Student: The target is YneP, a putative acyl-CoA thioesterase from Bacillota: MHVSKKEIEVRYAETDQMGIVYHANYLVWMEVGRTALIKDLGFLYSDMEKKGVLSPVVDINISYKKPLHYGETAVVHTWIEDYNGFKTVYGYHIYNPAGELSIKATSSHICVDKESFKPIQFRKAFPDWHTAYEKAKK

The starting design is a 66-residue minibinder: RSAEEAFLELLLNSDADPNDPAEMIAFFEELLKVLDEHPYPEEVAKDLKKRFKYNLGEYKKRLAAQ

Backbone model:
Amino acid sequence: MHVSKKEIEVRYAETDQMGIVYHANYLVWMEVGRTALIKDLGFLYSDMEKKGVLSPVVDINISYKKPLHYGETAVVHTWIEDYNGFKTVYGYHIYNPAGELSIKATSSHICVDKESFKPIQFRKAFPDWHTAYEKAKK
Amino acid sequence: RSAEEAFLELLLNSDADPNDPAEMIAFFEELLKVLDEHPYPEEVAKDLKKRFKYNLGEYKKRLAAQ
Repeated sequence: MHVSKKEIEVRYAETDQMGIVYHANYLVWMEVGRTALIKDLGFLYSDMEKKGVLSPVVDINISYKKPLHYGETAVVHTWIEDYNGFKTVYGYHIYNPAGELSIKATSSHICVDKESFKPIQFRKAFPDWHTAYEKAKK
Repeated sequence: RSAEEAFLELLLNSDADPNDPAEMIAFFEELLKVLDEHPYPEEVAKDLKKRFKYNLGEYKKRLAAQ
């Protein structure tokens, strides 16, 4: 299993008046983690989109364990929990500076044609990417 | 059944022809209906709804141009 690790410094704009990260901002950090994972494997989402393919989110589950505060550096761990050629499930752990788990999450994504939203055969359209996901998954 | 299951069932079983704008309009209307009947987390639903409304509009333009 390949695990991507990305440091993120919590920004003032991402926090409430008490300095605690707004929950919606974790979705942005999960996207940062997915992008880093995909780059680690040698690919870019923008290249998929140039070929008219999207990978939309169809489900998200987040467990909030401990808050993160303005000025802290968090570490986002991202991996492929499951992959079957059409649906990808990403796993996420986000750690605070003390190494404690702040967020545990999953997100489910599918691959579709941008115009028709019809499923695509990812193995045929992106054979190297498909092989990399099969190898990197849990 | 979950929203994800209803959504995937519609996607995998649809025979709407991408070259037929009227069929694709109906397809995107069905996708929007799934979001209304089986609400996702707000962030997921908002993103999917925006995407479906955009594609629905593009197929409506194609139908009007025929």

How does it sit on the target?

Tutor: All structures and effects on binding here are computed, not measured. The binder's three helices cover a strand surface around target V58 and a loop running from target K114 to P119. Binder F7, Y40 and V44 rest against target V58, while binder E4 forms a salt bridge with target K87. Binder L11, F28, R51 and F52 gather around target F117. The backbone of binder S14 and A16 hydrogen-bonds to target K118, and binder R62 pairs with target E115.

Student: What does D15->W/P18->H/L48->I do to the binder?

Tutor: It is predicted to be very harmful. Originally, P18 lies against target S116, D15 grazes target K118, and L48 brushes target P56, V57 and F117. The variant cannot be placed reliably, so its contacts are unknown. Losing proline may loosen the binder's loop, but the substitutions cannot be judged separately.

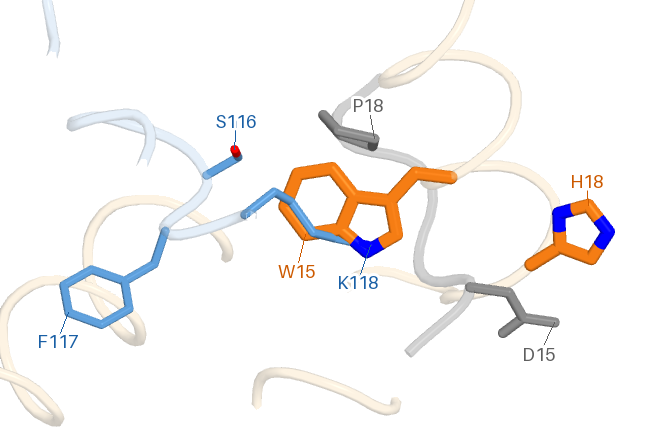
D15->W/P18->H overlaid on the earlier pose near target S116, F117 and K118, with old side chains gray, new ones orange and target residues blue. In every panel, a dashed line is a polar contact in that particular model; the description keeps to bonds found in a majority of the models.

Student: And L31->I/R51->M/N55->V?

Tutor: That design ranks far lower than the start, with no dependable pose. L31 has no lasting target contact, but R51 touches target F117 and N55 hydrogen-bonds to the backbone of target K114. A valine side chain cannot make that bond, which may be part of the cost.

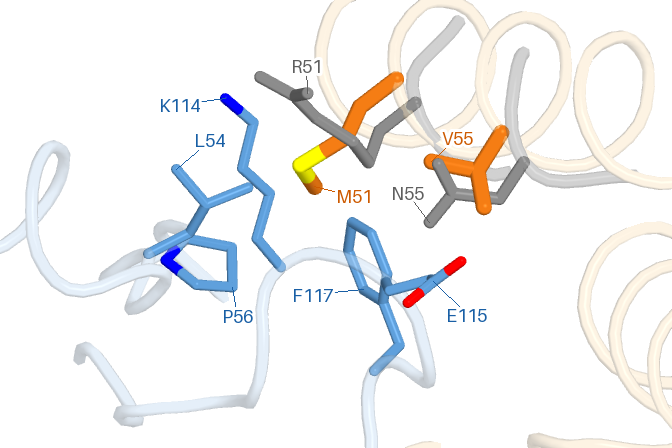
R51->M/N55->V beside target K114, E115 and F117.

Student: What about F7->L/S14->D/A16->D?

Tutor: It is much less likely to bind, by the model, and its placement is uncertain. Leucine offers less surface than the F7 ring that meets target V58. Aspartates might seem suited to target K118, but S14 and A16 hold that lysine through their backbone, and acids on both sides of binder D15 could distort the loop.

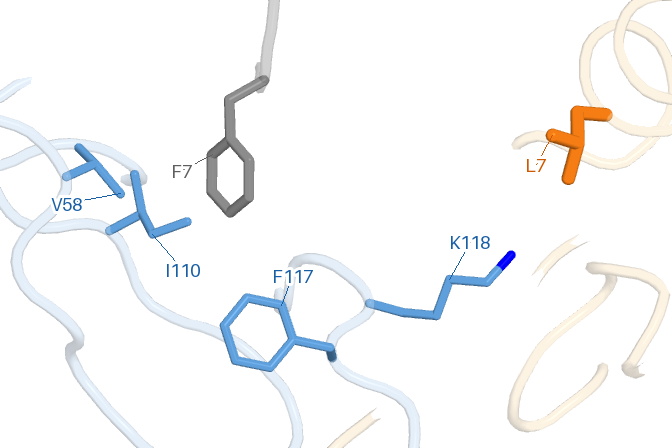
F7->L overlaid on the earlier pose, with target V58, I110 and F117.

Student: How does L11->V/F27->Y/D47->S fare?

Tutor: The modelled interaction gets stronger, and this becomes the working design. Binder F27 leans on target K118; tyrosine keeps that contact, reaches target F117 and hydrogen-bonds to its backbone, presumably through the added hydroxyl. V11 retains target F117 and adds P119, although binder L8 loses target F86. Position 47 has no steady contact either way. The new hydrogen bond is a plausible contributor, but it is not tested alone.

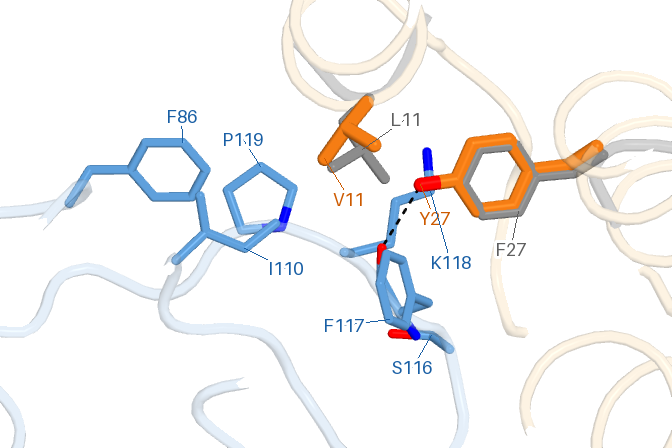
L11->V/F27->Y around target F117, K118 and P119.

Student: From there, what happens with V11->A/L12->V/L31->A/R62->N?

Tutor: It is predicted to destabilize the complex greatly, and the binder sits differently. Residue 11 moves from target F117 and P119 to V112, and residue 12 from target F86 and P119 to P56 and V58. Residue 31 loses its faint touch on target F117, and the salt bridge to target E115 disappears. Shrinking several hydrophobic side chains together may leave too little to support the earlier arrangement.

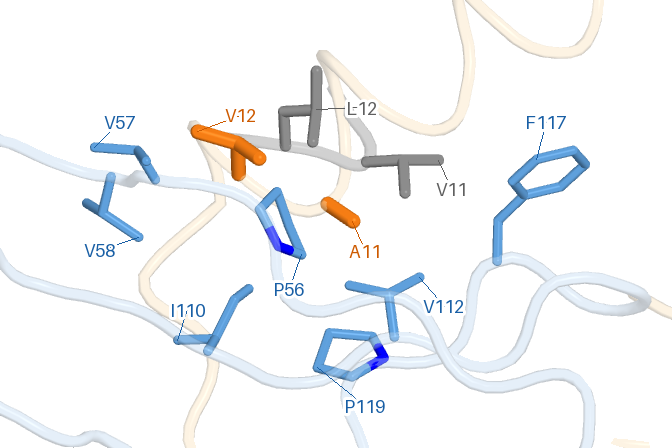
V11->A/L12->V near target P56, V58 and V112, with the old binder overlaid on the new pose.

Student: And L8->Y/A16->S/L31->V?

Tutor: This ranks far below the working design and has no trustworthy pose. Beforehand, L8 sits against target I110, the A16 backbone bonds to target K118, and L31 skims target F117. Tyrosine may crowd the interface, and valine is less comfortable in a helix than leucine, but both explanations are guesses.

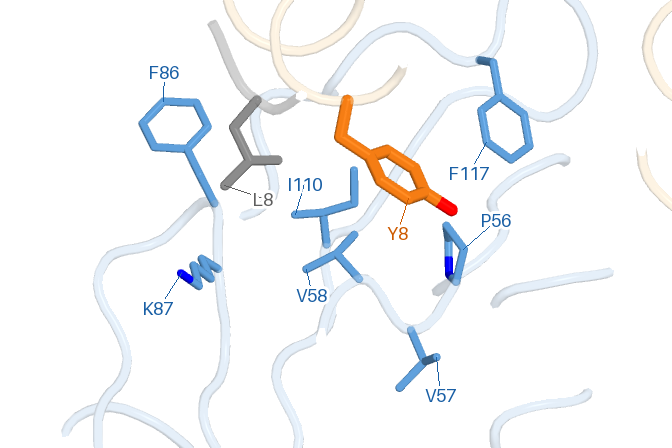
L8->Y among target V58, F86, K87 and I110.

Student: What of Y27->K/F52->L/Y59->D/R62->I?

Tutor: The modelled interaction gets far weaker, leaving the placement unresolved. Binder Y27 and F52 had put rings against target F117, while binder Y59 and R62 had engaged target E115. Besides removing these side chains, the substitutions could bring like charges together: lysine near target K118 and aspartate near target E115.

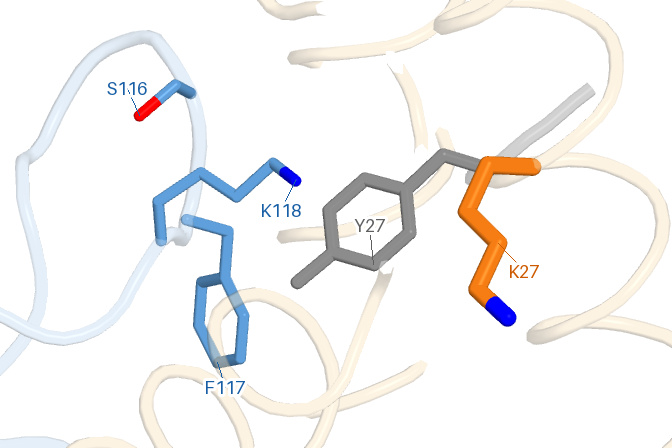
Y27->K overlaid on the earlier pose beside target S116, F117 and K118.

Student: How about V11->S/L12->F/L31->V?

Tutor: It is predicted to be very harmful. F12 keeps leucine's contacts with target F86 and P119, but S11 retains only P119, and V31 no longer reaches target F117. Binder Y27 stops packing against target F117 and K118, and binder S14 loses a hydrogen bond to K118. Gains elsewhere, at target V58 and E115, do not compensate, suggesting that hydrophobic cover around F117 matters.

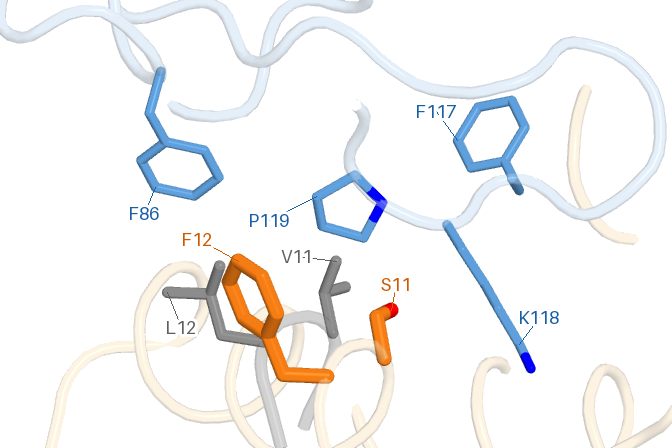
V11->S/L12->F next to target F86, F117 and P119.

Student: What does S14->G/Y27->R/V44->I give?

Tutor: A design much less likely to bind, by the model, with no credible pose. S14 and Y27 both engage target K118; glycine may slacken the loop, and arginine may repel the lysine. V44 already fits against target V57 through I60, where even isoleucine might be too large.

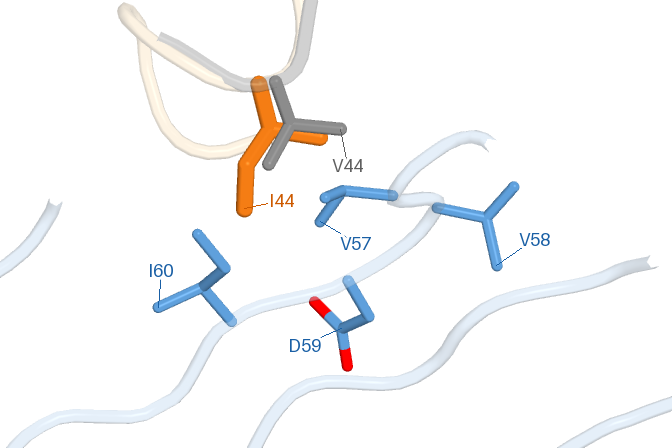
V44->I overlaid on the earlier pose against target V57, V58, D59 and I60.

Student: And A16->E/Y27->Q/F28->I?

Tutor: It ranks far lower, and its contacts cannot be assigned with confidence. The rings of Y27 and F28 together cover target S116 through K118, and their replacements probably cannot supply that broad surface. A16 holds target K118 by its backbone, so glutamate there need not add a salt bridge.

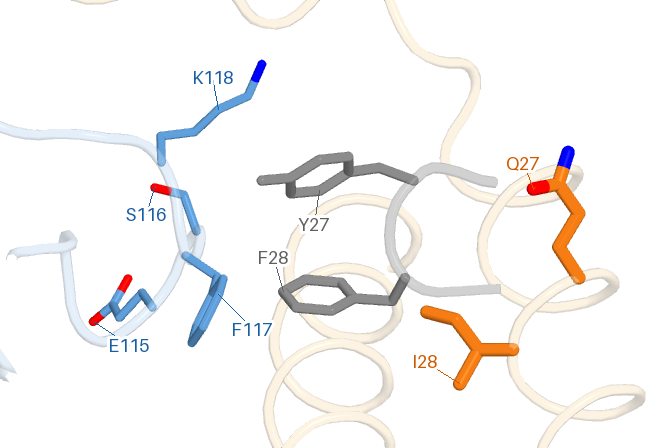
Y27->Q/F28->I overlaid on the earlier pose near target S116, F117 and K118.

Student: What happens with L12->K/V34->F/E43->V/R62->K?

Tutor: It is predicted to stabilize the complex and becomes the working design. V43 touches target L27 as glutamate did, but offers a better hydrophobic match. K62 preserves the salt bridge to target E115, K12 keeps target F86 while giving up P119, and position 34 stays off the interface. Binder L8 now meets target V58, and binder L48 settles against target F117. No single substitution can take the credit.

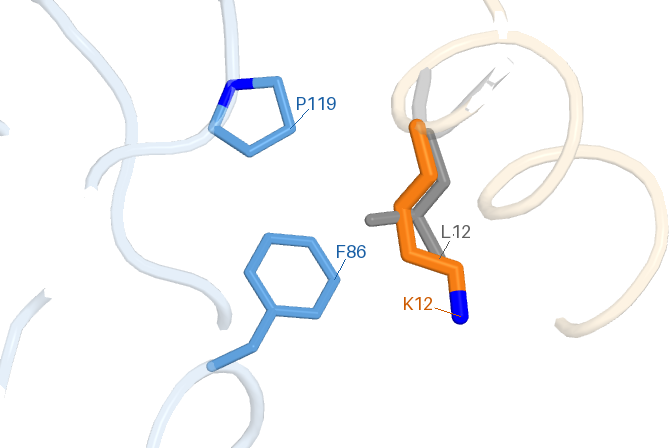
L12->K with target F86 and P119.

Student: On that background, what about Y27->D/F28->L/V44->W/Y59->N?

Tutor: The modelled interaction becomes much weaker, and no reliable pose emerges. The design removes the rings facing target F117 and E115. It also puts tryptophan where V44 fits against target V57 through I60, which could force the surfaces apart.

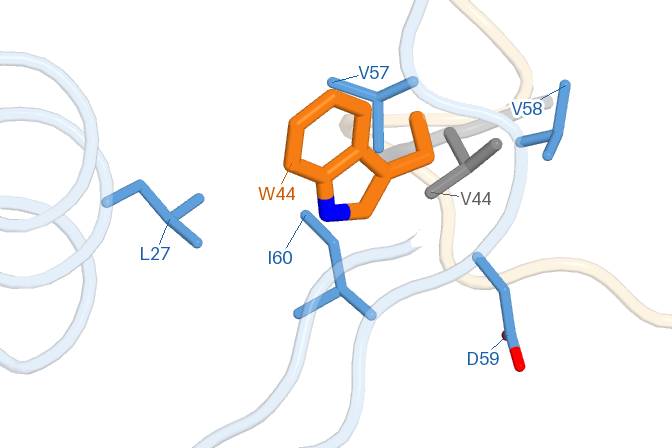
V44->W overlaid on the earlier pose near target L27, V58 and I60.

Student: And E4->D/F7->L/K12->R/L48->F?

Tutor: It is predicted to destabilize the complex severely. Yet D4 keeps the salt bridge to target K87, R12 adds target P119, and F48 adds target P56 and V58. Against that, residue 7 loses its glancing contacts, binder L8 and Y40 stop packing against target V58, and binder Y27 against target F117. The larger F48 may displace its neighbours, but the contacts do not fully explain so large a drop.

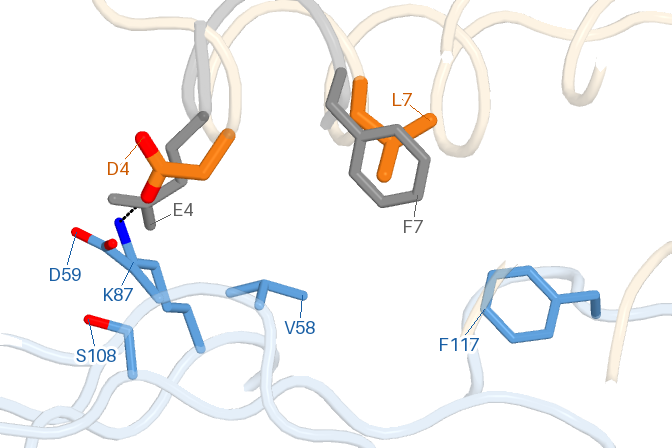
E4->D/F7->L near target V58, D59, K87 and F117.

Student: How does E4->A/L8->I/N19->D/K33->R compare?

Tutor: It is predicted to be harmless, ranking about the same, and is not carried forward. A4 gives up target V58 and the salt bridge to K87, but also removes a negative charge beside target D59. I8 adds target F86 and K87 to V58 and I110, while binder P18 loses target K118 and binder L48 loses target F117. Positions 19 and 33 make no steady contact. Gains and losses may simply cancel.

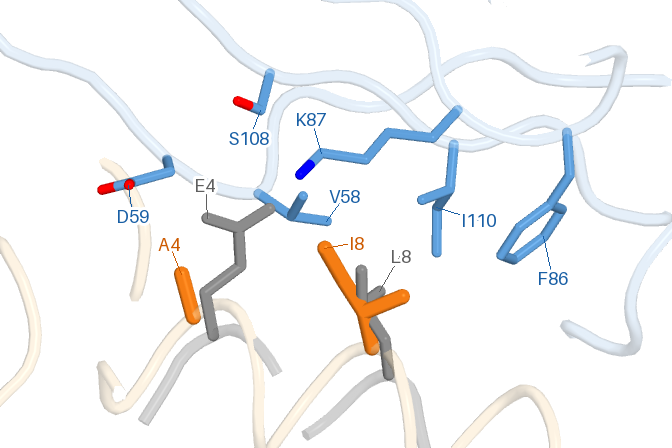
E4->A/L8->I among target D59, F86, K87 and I110.

Student: What about E4->G/S14->M/L31->F?

Tutor: That design ranks lower. G4 loses the pairing with target K87, and M14 loses the hydrogen bonds to target K118. F31 reaches target F117, but binder V11, Y27 and L48 no longer pack there. Since the design with A4 also lacks the salt bridge, these other losses, or glycine's flexibility in a helix, seem likelier causes.

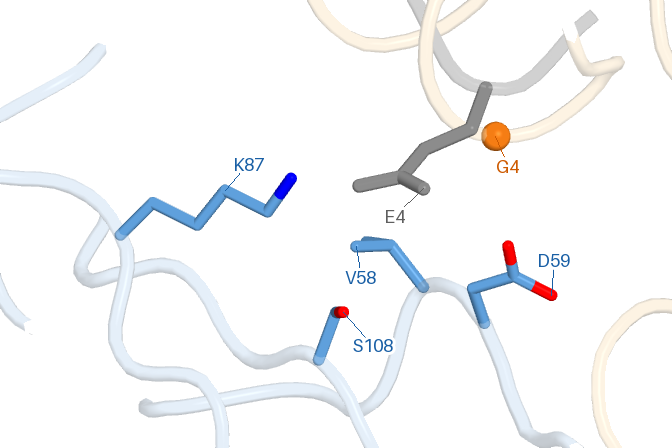
E4->G beside target V58, D59 and K87.

Student: And E4->D/P18->V/Y59->T?

Tutor: It is predicted to be harmful. Here D4 loses target V58 and K87 while remaining near the like charge of target D59. V18 keeps proline's contacts with target S116 and K118, but binder T59 does not reach target E115, and binder F28 slips off target F117. Both uncompensated repulsion and thinner packing could contribute.

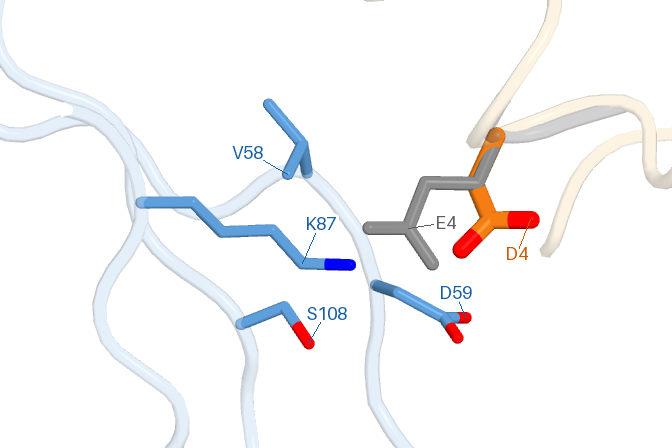
E4->D with target V58, D59, K87 and S108.

Student: Which design is best overall?

Tutor: The one combining L11->V/F27->Y/D47->S with L12->K/V34->F/E43->V/R62->K. It ranks far higher than the start, and its interface is predicted with confidence.

Its sequence is: RSAEEAFLELVKNSDADPNDPAEMIAYFEELLKFLDEHPYPEVVAKSLKKRFKYNLGEYKKKLAAQ

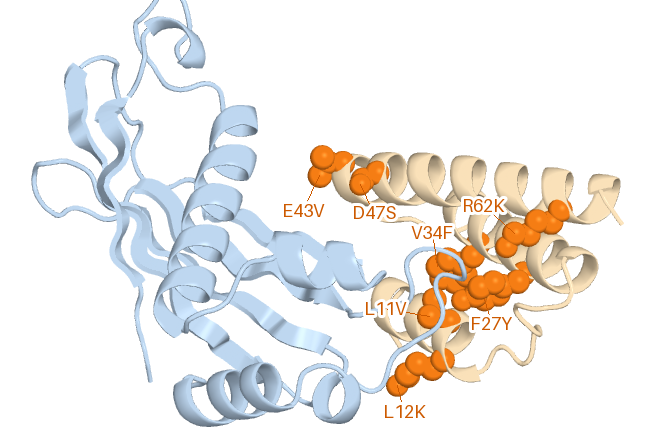
The final complex, with the target pale blue, the binder pale orange and side chains that differ from the start as orange spheres.

Student: What does this target want from a binder?

Tutor: The predictions favor enclosing target F117 with aromatic side chains at binder 27, 28 and 52, supported by aliphatic ones at 11 and 48 and by R51. Tyrosine at 27 also supplies a hydrogen bond to the target backbone. Polar contacts secure the rest of that loop: binder S14 and A16 hold target K118, binder N55 bonds to the backbone of target K114 and E115, and binder Y59 and a positive residue at 62 meet target E115. Around target V58, they favor binder L8, Y40 and a compact V44, with binder V43 against target L27. The salt bridge from binder E4 appears dispensable in at least one setting.

Designs rank lower when they strip packing from target F117, replace binder Y27 with a charged or nonaromatic polar residue, replace binder S14, or enlarge binder V44. Those substitutions always come with others, so each warning is an inference from combinations.